# Mutations in a minibinder against a Fis family transcriptional regulator

The target is a Fis family transcriptional regulator from Burkholderiaceae, possibly a single domain of it.

Target sequence: MLLPMPRKAAEDMSLVYHLALAVCRKDQGNAHLLNELVKALYLTYYLQVSGFSDAPLDLYRHGEAALEQAGRRAIRDGVWGIGAEMAPILEEILSIHDQQLASAAMWNIIDAQDRLSRFIQSDQQSPLPAGTALGIQGDDAGFDESATSRNLQ

Starting binder sequence: DDDDDELAELADALLEFLITALADQSPDERSEILADIIKEARSYFAKKGFNPEDVEELFDALEEIIRRKLK

Predicted structure:
């Protein structure tokens, strides 16, 4: 039995993330594609915490805010996308992710994916340090809680 | 030989992405979205340095599979 190589699997996921961004920047996406971008954001952050990049935390906060706004827009207007204005933030994050995949070992990538899986199963609204403090906006359901749960199939 | 395995794995990932991206779209919307996805995927594969003839064969096959599956 041959185990799949995590680097090749990670490169397949990189393709998916870049394609999801290309579609979502034109507002032609869906809940699944937007959720793939959320996964890419948080995987990139987890690999940074493990030492595979050193981008400012604000980059990840801006990416998260863009995706949260996209989720609210989807609920409000039925439009699934982040628009062209916010796309460069996600482009930079995906570029960092590609660099991480070139330098991280198999177990680092598996560890980051495991952290993402545990986050998805948790009640946390964000893995980012300051994002949880900014999530209080009355009794909203939140894009990531509702849409992510329904579309993480 | 290793390039063939990589291209096959990426092709599988692309096919799964296309099925997911197009599943809830009308036939007219699928055509536009499919064209956009193929354009971006070609750019991605070109940057990776795959053999252009193999890539063209792949995209011809993928487009046919998608049209059959998603009618």
């Amino acid at each position: 039995m041959l185990l799949p190589m995590p680097r090749k699997a990670a490169e397949d996921m990189s393709l998916v993330y870049h394609l999801a961004l290309a579609v979502c920047r034109k507002d032609q996406g869906n809940a699944h594609l937007l959720n793939e971008l959320v996964k890419a954001l948080y995987l990139t952050y987890y690999l940074q915490v493990s030492g595979f990049s050193d981008a400012p935390l604000d980059l990840y906060r801006h990416g998260e805010a863009a995706l949260e706004q996209a989720g609210r827009r989807a609920i409000r207007d039925g439009v699934w996308g982040i628009g062209a204005e916010m796309a460069p933030i996600l482009e930079e994050i995906l570029s960092i992710h590609d660099q991480q995949l070139a330098s991280a070992a198999m177990w680092n990538i598996i560890d980051a994916q495991d952290r993402l899986s545990r986050f998805i199963q948790s009640d946390q609204q964000s893995p980012l340090p300051a994002g949880t403090a900014l999530g209080i906006q009355g009794d909203d359901a939140g894009f990531d809680e509702s849409a992510t749960s329904r579309n993480l199939q | 030989d290793d390039d063939d395995d990589e291209l096959a794995e990426l092709a599988d990932a692309l096919l799964e992405f296309l099925i997911t991206a197009l599943a809830d779209q009308s036939p007219d919307e699928r055509s536009e979205i499919l064209a956009d996805i193929i354009k971006e995927a070609r750019s991605y594969f070109a940057k990776k340095g795959f053999n252009p003839e193999d890539v063209e064969e792949l995209f011809d096959a993928l487009e046919e599979i998608i049209r059959r599956k998603l009618k």

Every structure and outcome here comes from computation, and none from a binding experiment.

1. Mutating leucine 10 to tyrosine in helix 1 and tyrosine 44 to phenylalanine in helix 2 gives a far better predicted binder than the starting design. Tyr10 keeps the leucine's contacts with target Asp12 and Leu15 and also reaches Glu11. Phe44 gives up a hydrogen bond to target Ser14 but still lies against Leu15 and His18, while binder Ile33 picks up target Val23. Aromatic rings on both sides of the target's Leu15 may cover it well, though neither mutation can be credited alone. This variant becomes the baseline.

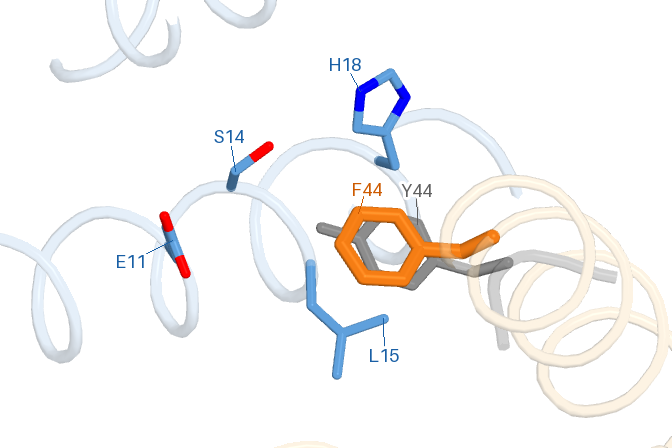
Tyrosine 44 to phenylalanine near target Glu11, Ser14, Leu15 and His18, with the old side chain gray, the new one orange and target residues blue. Throughout, dashed lines are the polar contacts of just the one model drawn; the description keeps to bonds found in a majority of the models.

2. Glutamate 9 to glutamine, phenylalanine 17 to alanine and glutamate 32 to glutamine make a much poorer predicted binder, with no reliable placement on the target. In the baseline, Phe17 of helix 1 fills a hydrophobic patch formed by target Val16, Leu19, Ala20, Val23 and Leu33. A methyl group cannot replace that ring, which makes this the likeliest cause. However, Glu9's contact with target Lys8 and Glu32's hydrogen bond to target Gln28 are also at stake.

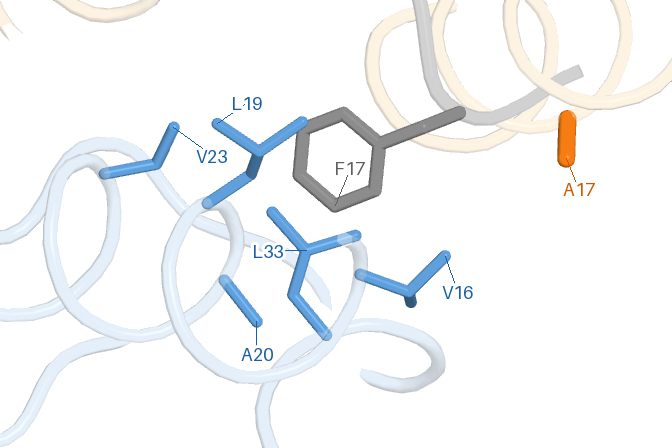
Phenylalanine 17 to alanine, overlaid on the baseline pose, with target Val16, Leu19, Ala20, Val23 and Leu33.

3. With glutamate 6 to arginine, isoleucine 37 to valine and lysine 48 to arginine, the variant is a better predicted binder. Glu6, early in helix 1, sat near the like charge of target Glu11. Arg6 instead forms salt bridges with Glu11 and Asp12, rests on Lys8 and hydrogen bonds to its backbone. In helix 2, Arg48 pairs with target Asp98 where the lysine had no stable partner, and Val37 keeps target Leu19 while letting go of Val23. Improved charge matching probably outweighs the lost packing, which includes binder Tyr10 on target Glu11 and binder Phe45 on target Leu15. All three mutations enter the baseline.

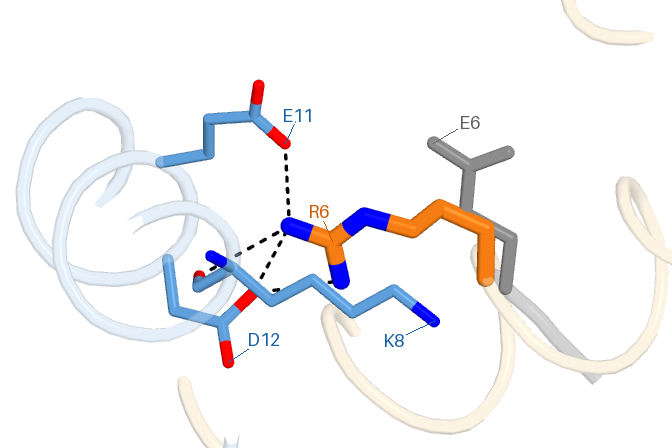
Glutamate 6 to arginine beside target Lys8, Glu11 and Asp12.

4. A far poorer predicted binder results from arginine 6 to aspartate, alanine 13 to leucine and glutamate 32 to threonine. Asp6 finds a salt bridge with target Lys8, but forfeits the arginine's links to Glu11, Asp12 and the Lys8 backbone. Leu13 sets a bulky hydrophobic group against target Asp12, and Thr32 loses the hydrogen bond to target Gln28. Binder Arg48 also parts from target Asp98, and binder Phe44 from target His18. An acid at position 6 plausibly suits this acidic stretch badly, but the losses are widespread.

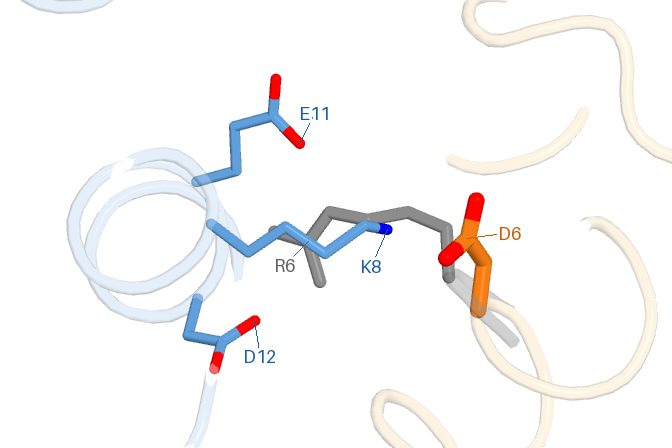
Arginine 6 to aspartate beside target Lys8, Glu11 and Asp12.

5. Valine 37 to leucine and glutamate 40 to serine, both in helix 2, yield a much poorer predicted binder. Glu40 lay across target His18, Leu19 and Ala22, which the short serine only grazes. Leu37 reaches target Val23 as well as Leu19, but so did the original isoleucine, so any fault there may lie in its shape. Farther away, binder Arg6 loses target Asp12 and the Lys8 backbone, and binder Glu32 loses its bond to target Gln28, suggesting a shift in how the binder sits.

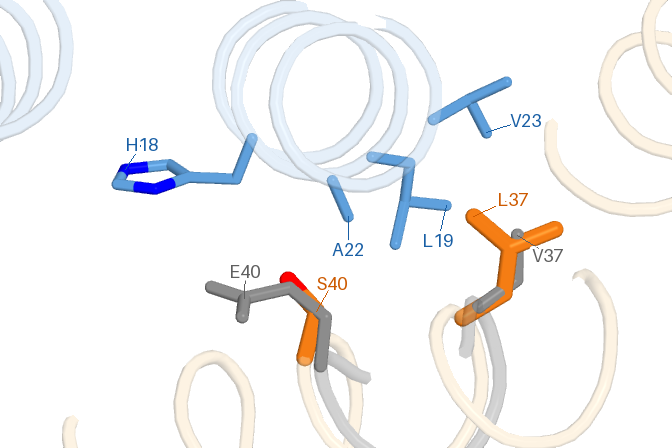
Glutamate 40 to serine and valine 37 to leucine, with target His18, Leu19, Ala22 and Val23.

6. Three helix 1 mutations, arginine 6 to phenylalanine, alanine 13 to leucine and phenylalanine 17 to leucine, give a far poorer predicted binder whose position on the target is uncertain. Phe6 cannot make the arginine's salt bridges. Leu17 remains hydrophobic but offers the target's Val16 to Val23 patch less surface than a ring, and Leu13 adds bulk near target Asp12 and Val16. Any of these could contribute.

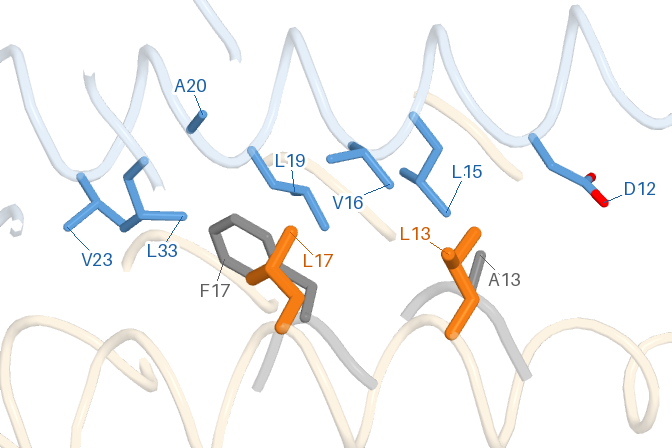
Phenylalanine 17 to leucine and alanine 13 to leucine, with target Asp12, Leu15, Val16, Leu19, Ala20, Val23 and Leu33.

7. Predicted binding is about the same after lysine 39 to arginine and alanine 46 to leucine. Neither helix 2 position had a lasting contact with the target, and Leu46 still has none. Arg39 comes near the like charge of target Lys26, while binder Phe45 regains target Leu15. These effects are presumably small or offsetting, and the baseline stands.

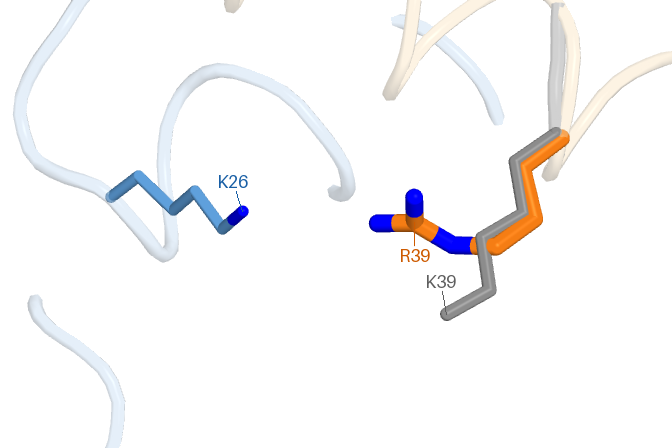
Lysine 39 to arginine near target Lys26.

8. The variant carrying glutamate 9 to leucine, tyrosine 10 to phenylalanine and glutamate 40 to phenylalanine is a much poorer predicted binder and has no dependable docked structure. Glu9 only brushed target Lys8 and Asp12, Tyr10 lay on Asp12 and Leu15, and Glu40 on His18, Leu19 and Ala22. All three positions lose a polar group, and a rigid ring may fit badly where the flexible Glu40 lay. The individual effects cannot be separated.

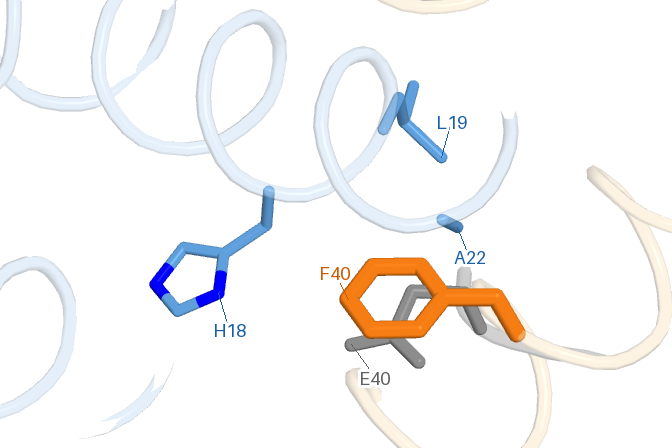
Glutamate 40 to phenylalanine, with target His18, Leu19 and Ala22.

9. Alanine 13 to valine with glutamine 25 to lysine leaves predicted binding essentially unchanged. Val13 makes firmer contact with target Asp12 than the alanine did. In the loop between the binder's helices, Gln25 hydrogen bonds to the backbone of target Gln28, and Lys25 keeps that bond while also reaching the Gly29 backbone. The added contacts bring no evident benefit, and neither mutation is kept.

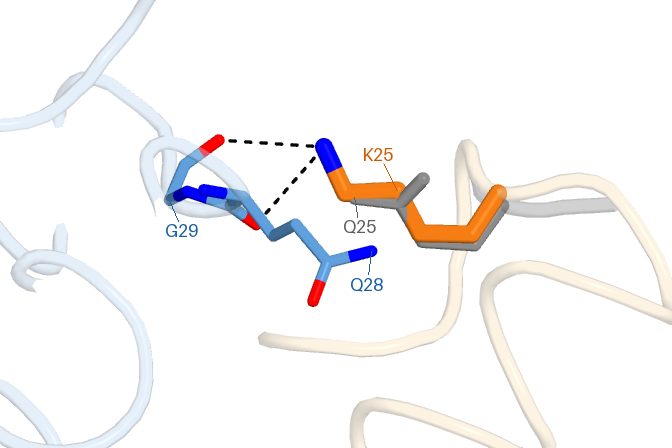
Glutamine 25 to lysine beside target Gln28 and Gly29.

10. Aspartate 2 to proline, paired with glutamine 25 to lysine, is neither a better nor a poorer predicted binder. Position 2, at the start of helix 1, engages the target with neither side chain. Lys25 again bonds to the backbone of target Gln28 and Gly29. Exposed hydrogen bonds compete with water, which may be why the extra one counts for little. The baseline is retained.

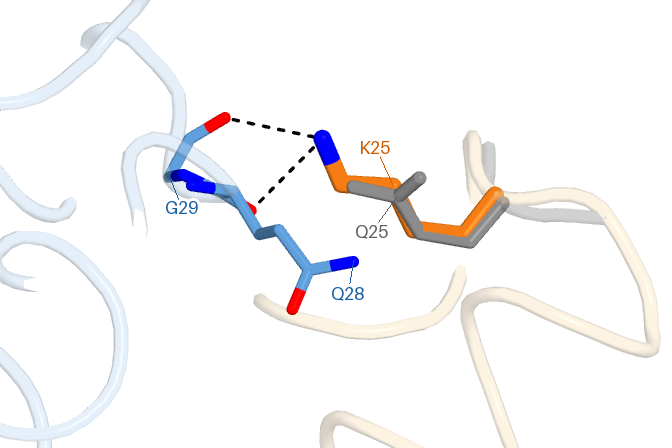
Glutamine 25 to lysine at the target loop residues Gln28 and Gly29.

11. Glutamate 9 to histidine, glutamate 32 to leucine and phenylalanine 44 to leucine produce a far poorer predicted binder that cannot be placed with confidence. Leu32 has no polar group for the hydrogen bond to target Gln28. Leu44 lacks the flat ring that lay over target Ser14, Leu15 and His18, and His9 removes an acid near target Lys8. Weakening both ends of the helix 2 contact surface is a reasonable explanation.

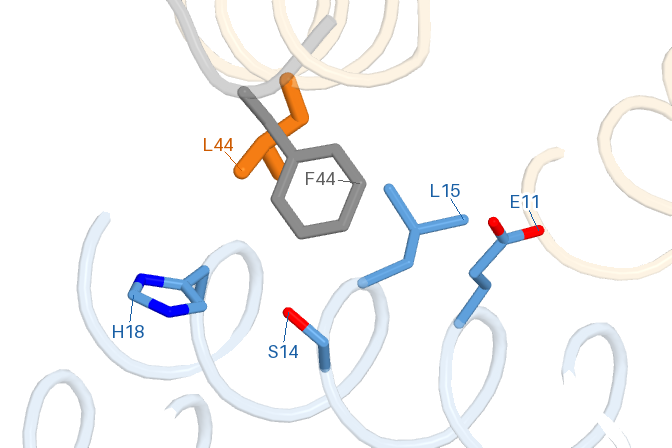
Phenylalanine 44 to leucine, with target Glu11, Ser14, Leu15 and His18.

12. A poorer predicted binder comes from arginine 6 to methionine, tyrosine 10 to methionine and glutamate 32 to glycine. Met6 lies against target Arg7 and Lys8 but makes none of the arginine's polar bonds. Met10 keeps target Leu15 and trades Asp12 for Glu11, while Gly32 loses target Gln28 and may loosen helix 2. Binder Arg48 gains a salt bridge to target Glu11 and a hydrogen bond to Ser14, which may help explain why the drop is moderate.

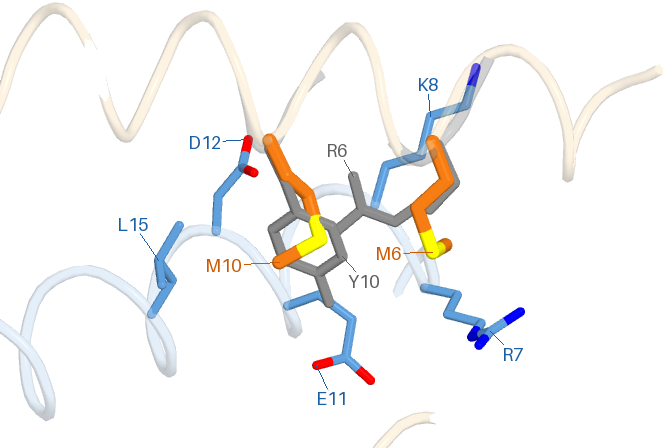
Arginine 6 to methionine and tyrosine 10 to methionine, with target Arg7, Lys8, Glu11, Asp12 and Leu15.

13. Combining glutamate 9 to arginine, glutamine 25 to serine and phenylalanine 44 to methionine makes a much poorer predicted binder, with no convincing bound arrangement. Met44, like leucine, removes the ring from target Leu15 and His18. Ser25 may be too short to reach the target's Gln28 backbone, and Arg9 puts a positive charge near target Lys8. Every substitution of Glu9 so far accompanies an uncertain placement, although its light contacts do not explain this and other mutations are always present.

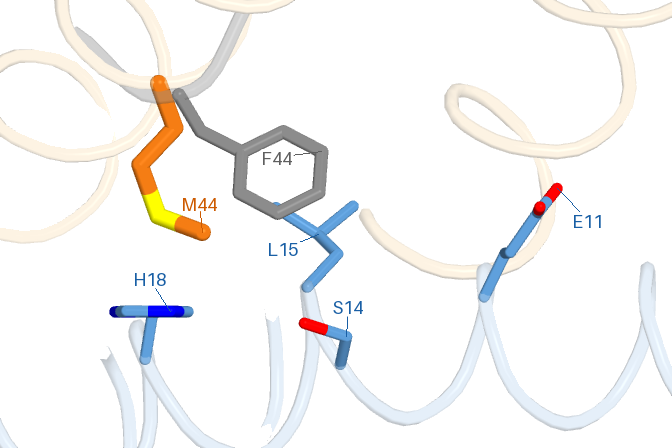
Phenylalanine 44 to methionine, overlaid on the baseline pose, with target Glu11, Ser14, Leu15 and His18.

14. Leucine 14 to phenylalanine, isoleucine 33 to valine and valine 37 to leucine add up to a far poorer predicted binder. Phe14 in helix 1 presses on target Leu19, which the leucine hardly met, and Leu37 again covers Leu19 and Val23. The shorter Val33 loses target Val23 and only skims Gln28. Binder Thr20 also leaves target His32, and binder Glu32 loses its bond to target Gln28. Extra bulk over Leu19 may be prying the binder away from the neighboring target loop.

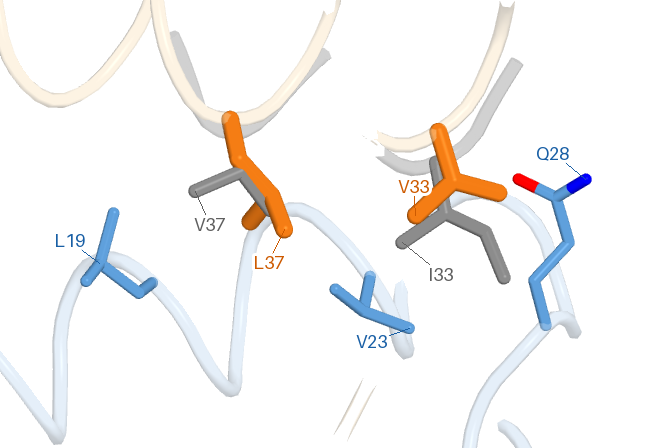
Valine 37 to leucine and isoleucine 33 to valine, with target Leu19, Val23 and Gln28.

15. With glutamate 9 to isoleucine, alanine 41 to leucine and arginine 48 to methionine, the variant is a much poorer predicted binder and lacks a trustworthy position on the target. Met48 cannot form the salt bridge with target Asp98. Ala41 in helix 2 sat just within reach of target Leu19, so a leucine may crowd that spot. The loss of Glu9 again complicates the reading.

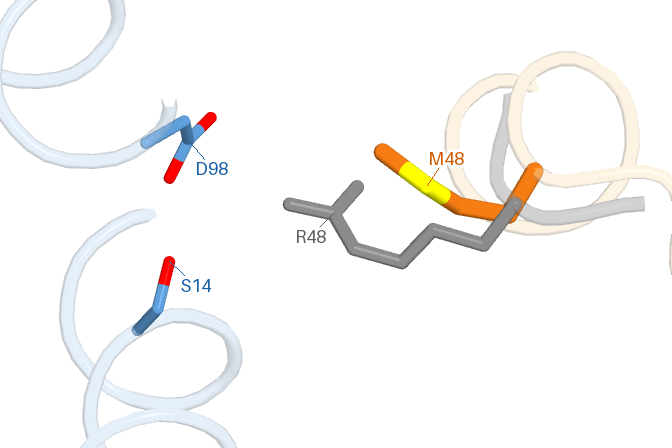
Arginine 48 to methionine, overlaid on the baseline pose, with target Ser14 and Asp98.

16. Aspartate 1 to serine, alanine 13 to valine and serine 31 to alanine make no appreciable difference to predicted binding. Position 1 at the N-terminus and position 31 in helix 2 have no persistent target contact before or after. Val13 rests on target Asp12 and Leu15, and again appears tolerated without helping. These mutations are not carried forward.

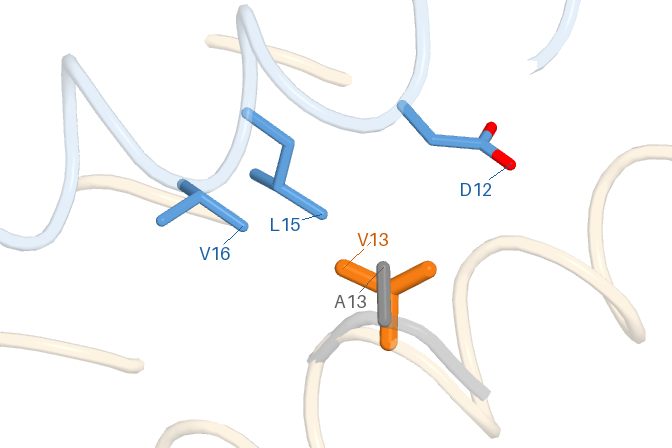
Alanine 13 to valine, with target Asp12, Leu15 and Val16.

The best design overall is variant 3, a far better predicted binder than the start, with a confidently modelled interface. It carries Arg6, Tyr10, Val37, Phe44 and Arg48.

Final binder sequence: DDDDDRLAEYADALLEFLITALADQSPDERSEILADVIKEARSFFAKRGFNPEDVEELFDALEEIIRRKLK

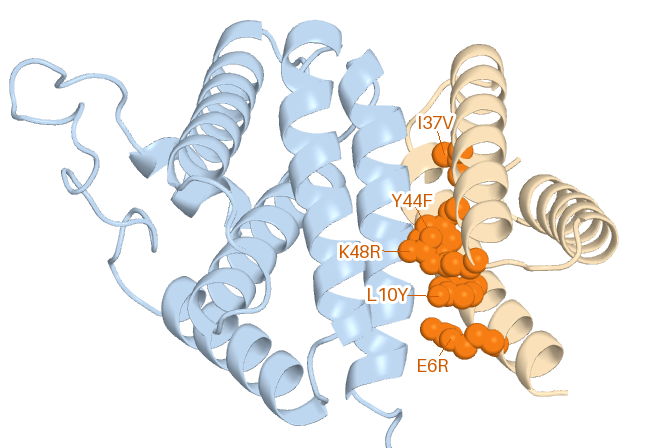
The final complex, with the target pale blue, the binder pale orange and the side chains that differ from the start as orange spheres.

The predictions favor a binder that covers the target's hydrophobic helix face and matches the charges around it, though no mutation is tested alone. At the center they favor aromatic rings: binder Phe17 on target Val16, Leu19, Ala20, Val23 and Leu33, with binder Tyr10 and Phe44 flanking target Leu15. Around target Leu19 and Val23 they favor the β-branched Ile33 and Val37, the long, flexible Glu40 and a small residue at binder position 41.

At the edges, they favor binder Arg6 against target Glu11 and Asp12, binder Arg48 against target Asp98, and binder Asp36 against target Lys26. The target loop from Gln28 to Asn30 is held by hydrogen bonds from the backbone of binder Thr20, from Glu32, and from glutamine or lysine at 25.

The changes to avoid, judging from the poorer predicted binders, are removing the rings at binder positions 17 or 44, putting an acid or a hydrophobe at 6, replacing Glu9, Glu32 or Glu40, and adding bulk with leucine at 13, 37 or 41 or phenylalanine at 14. The mutations tried away from the interface, at 1, 2, 31 and 46, offer no predicted gain.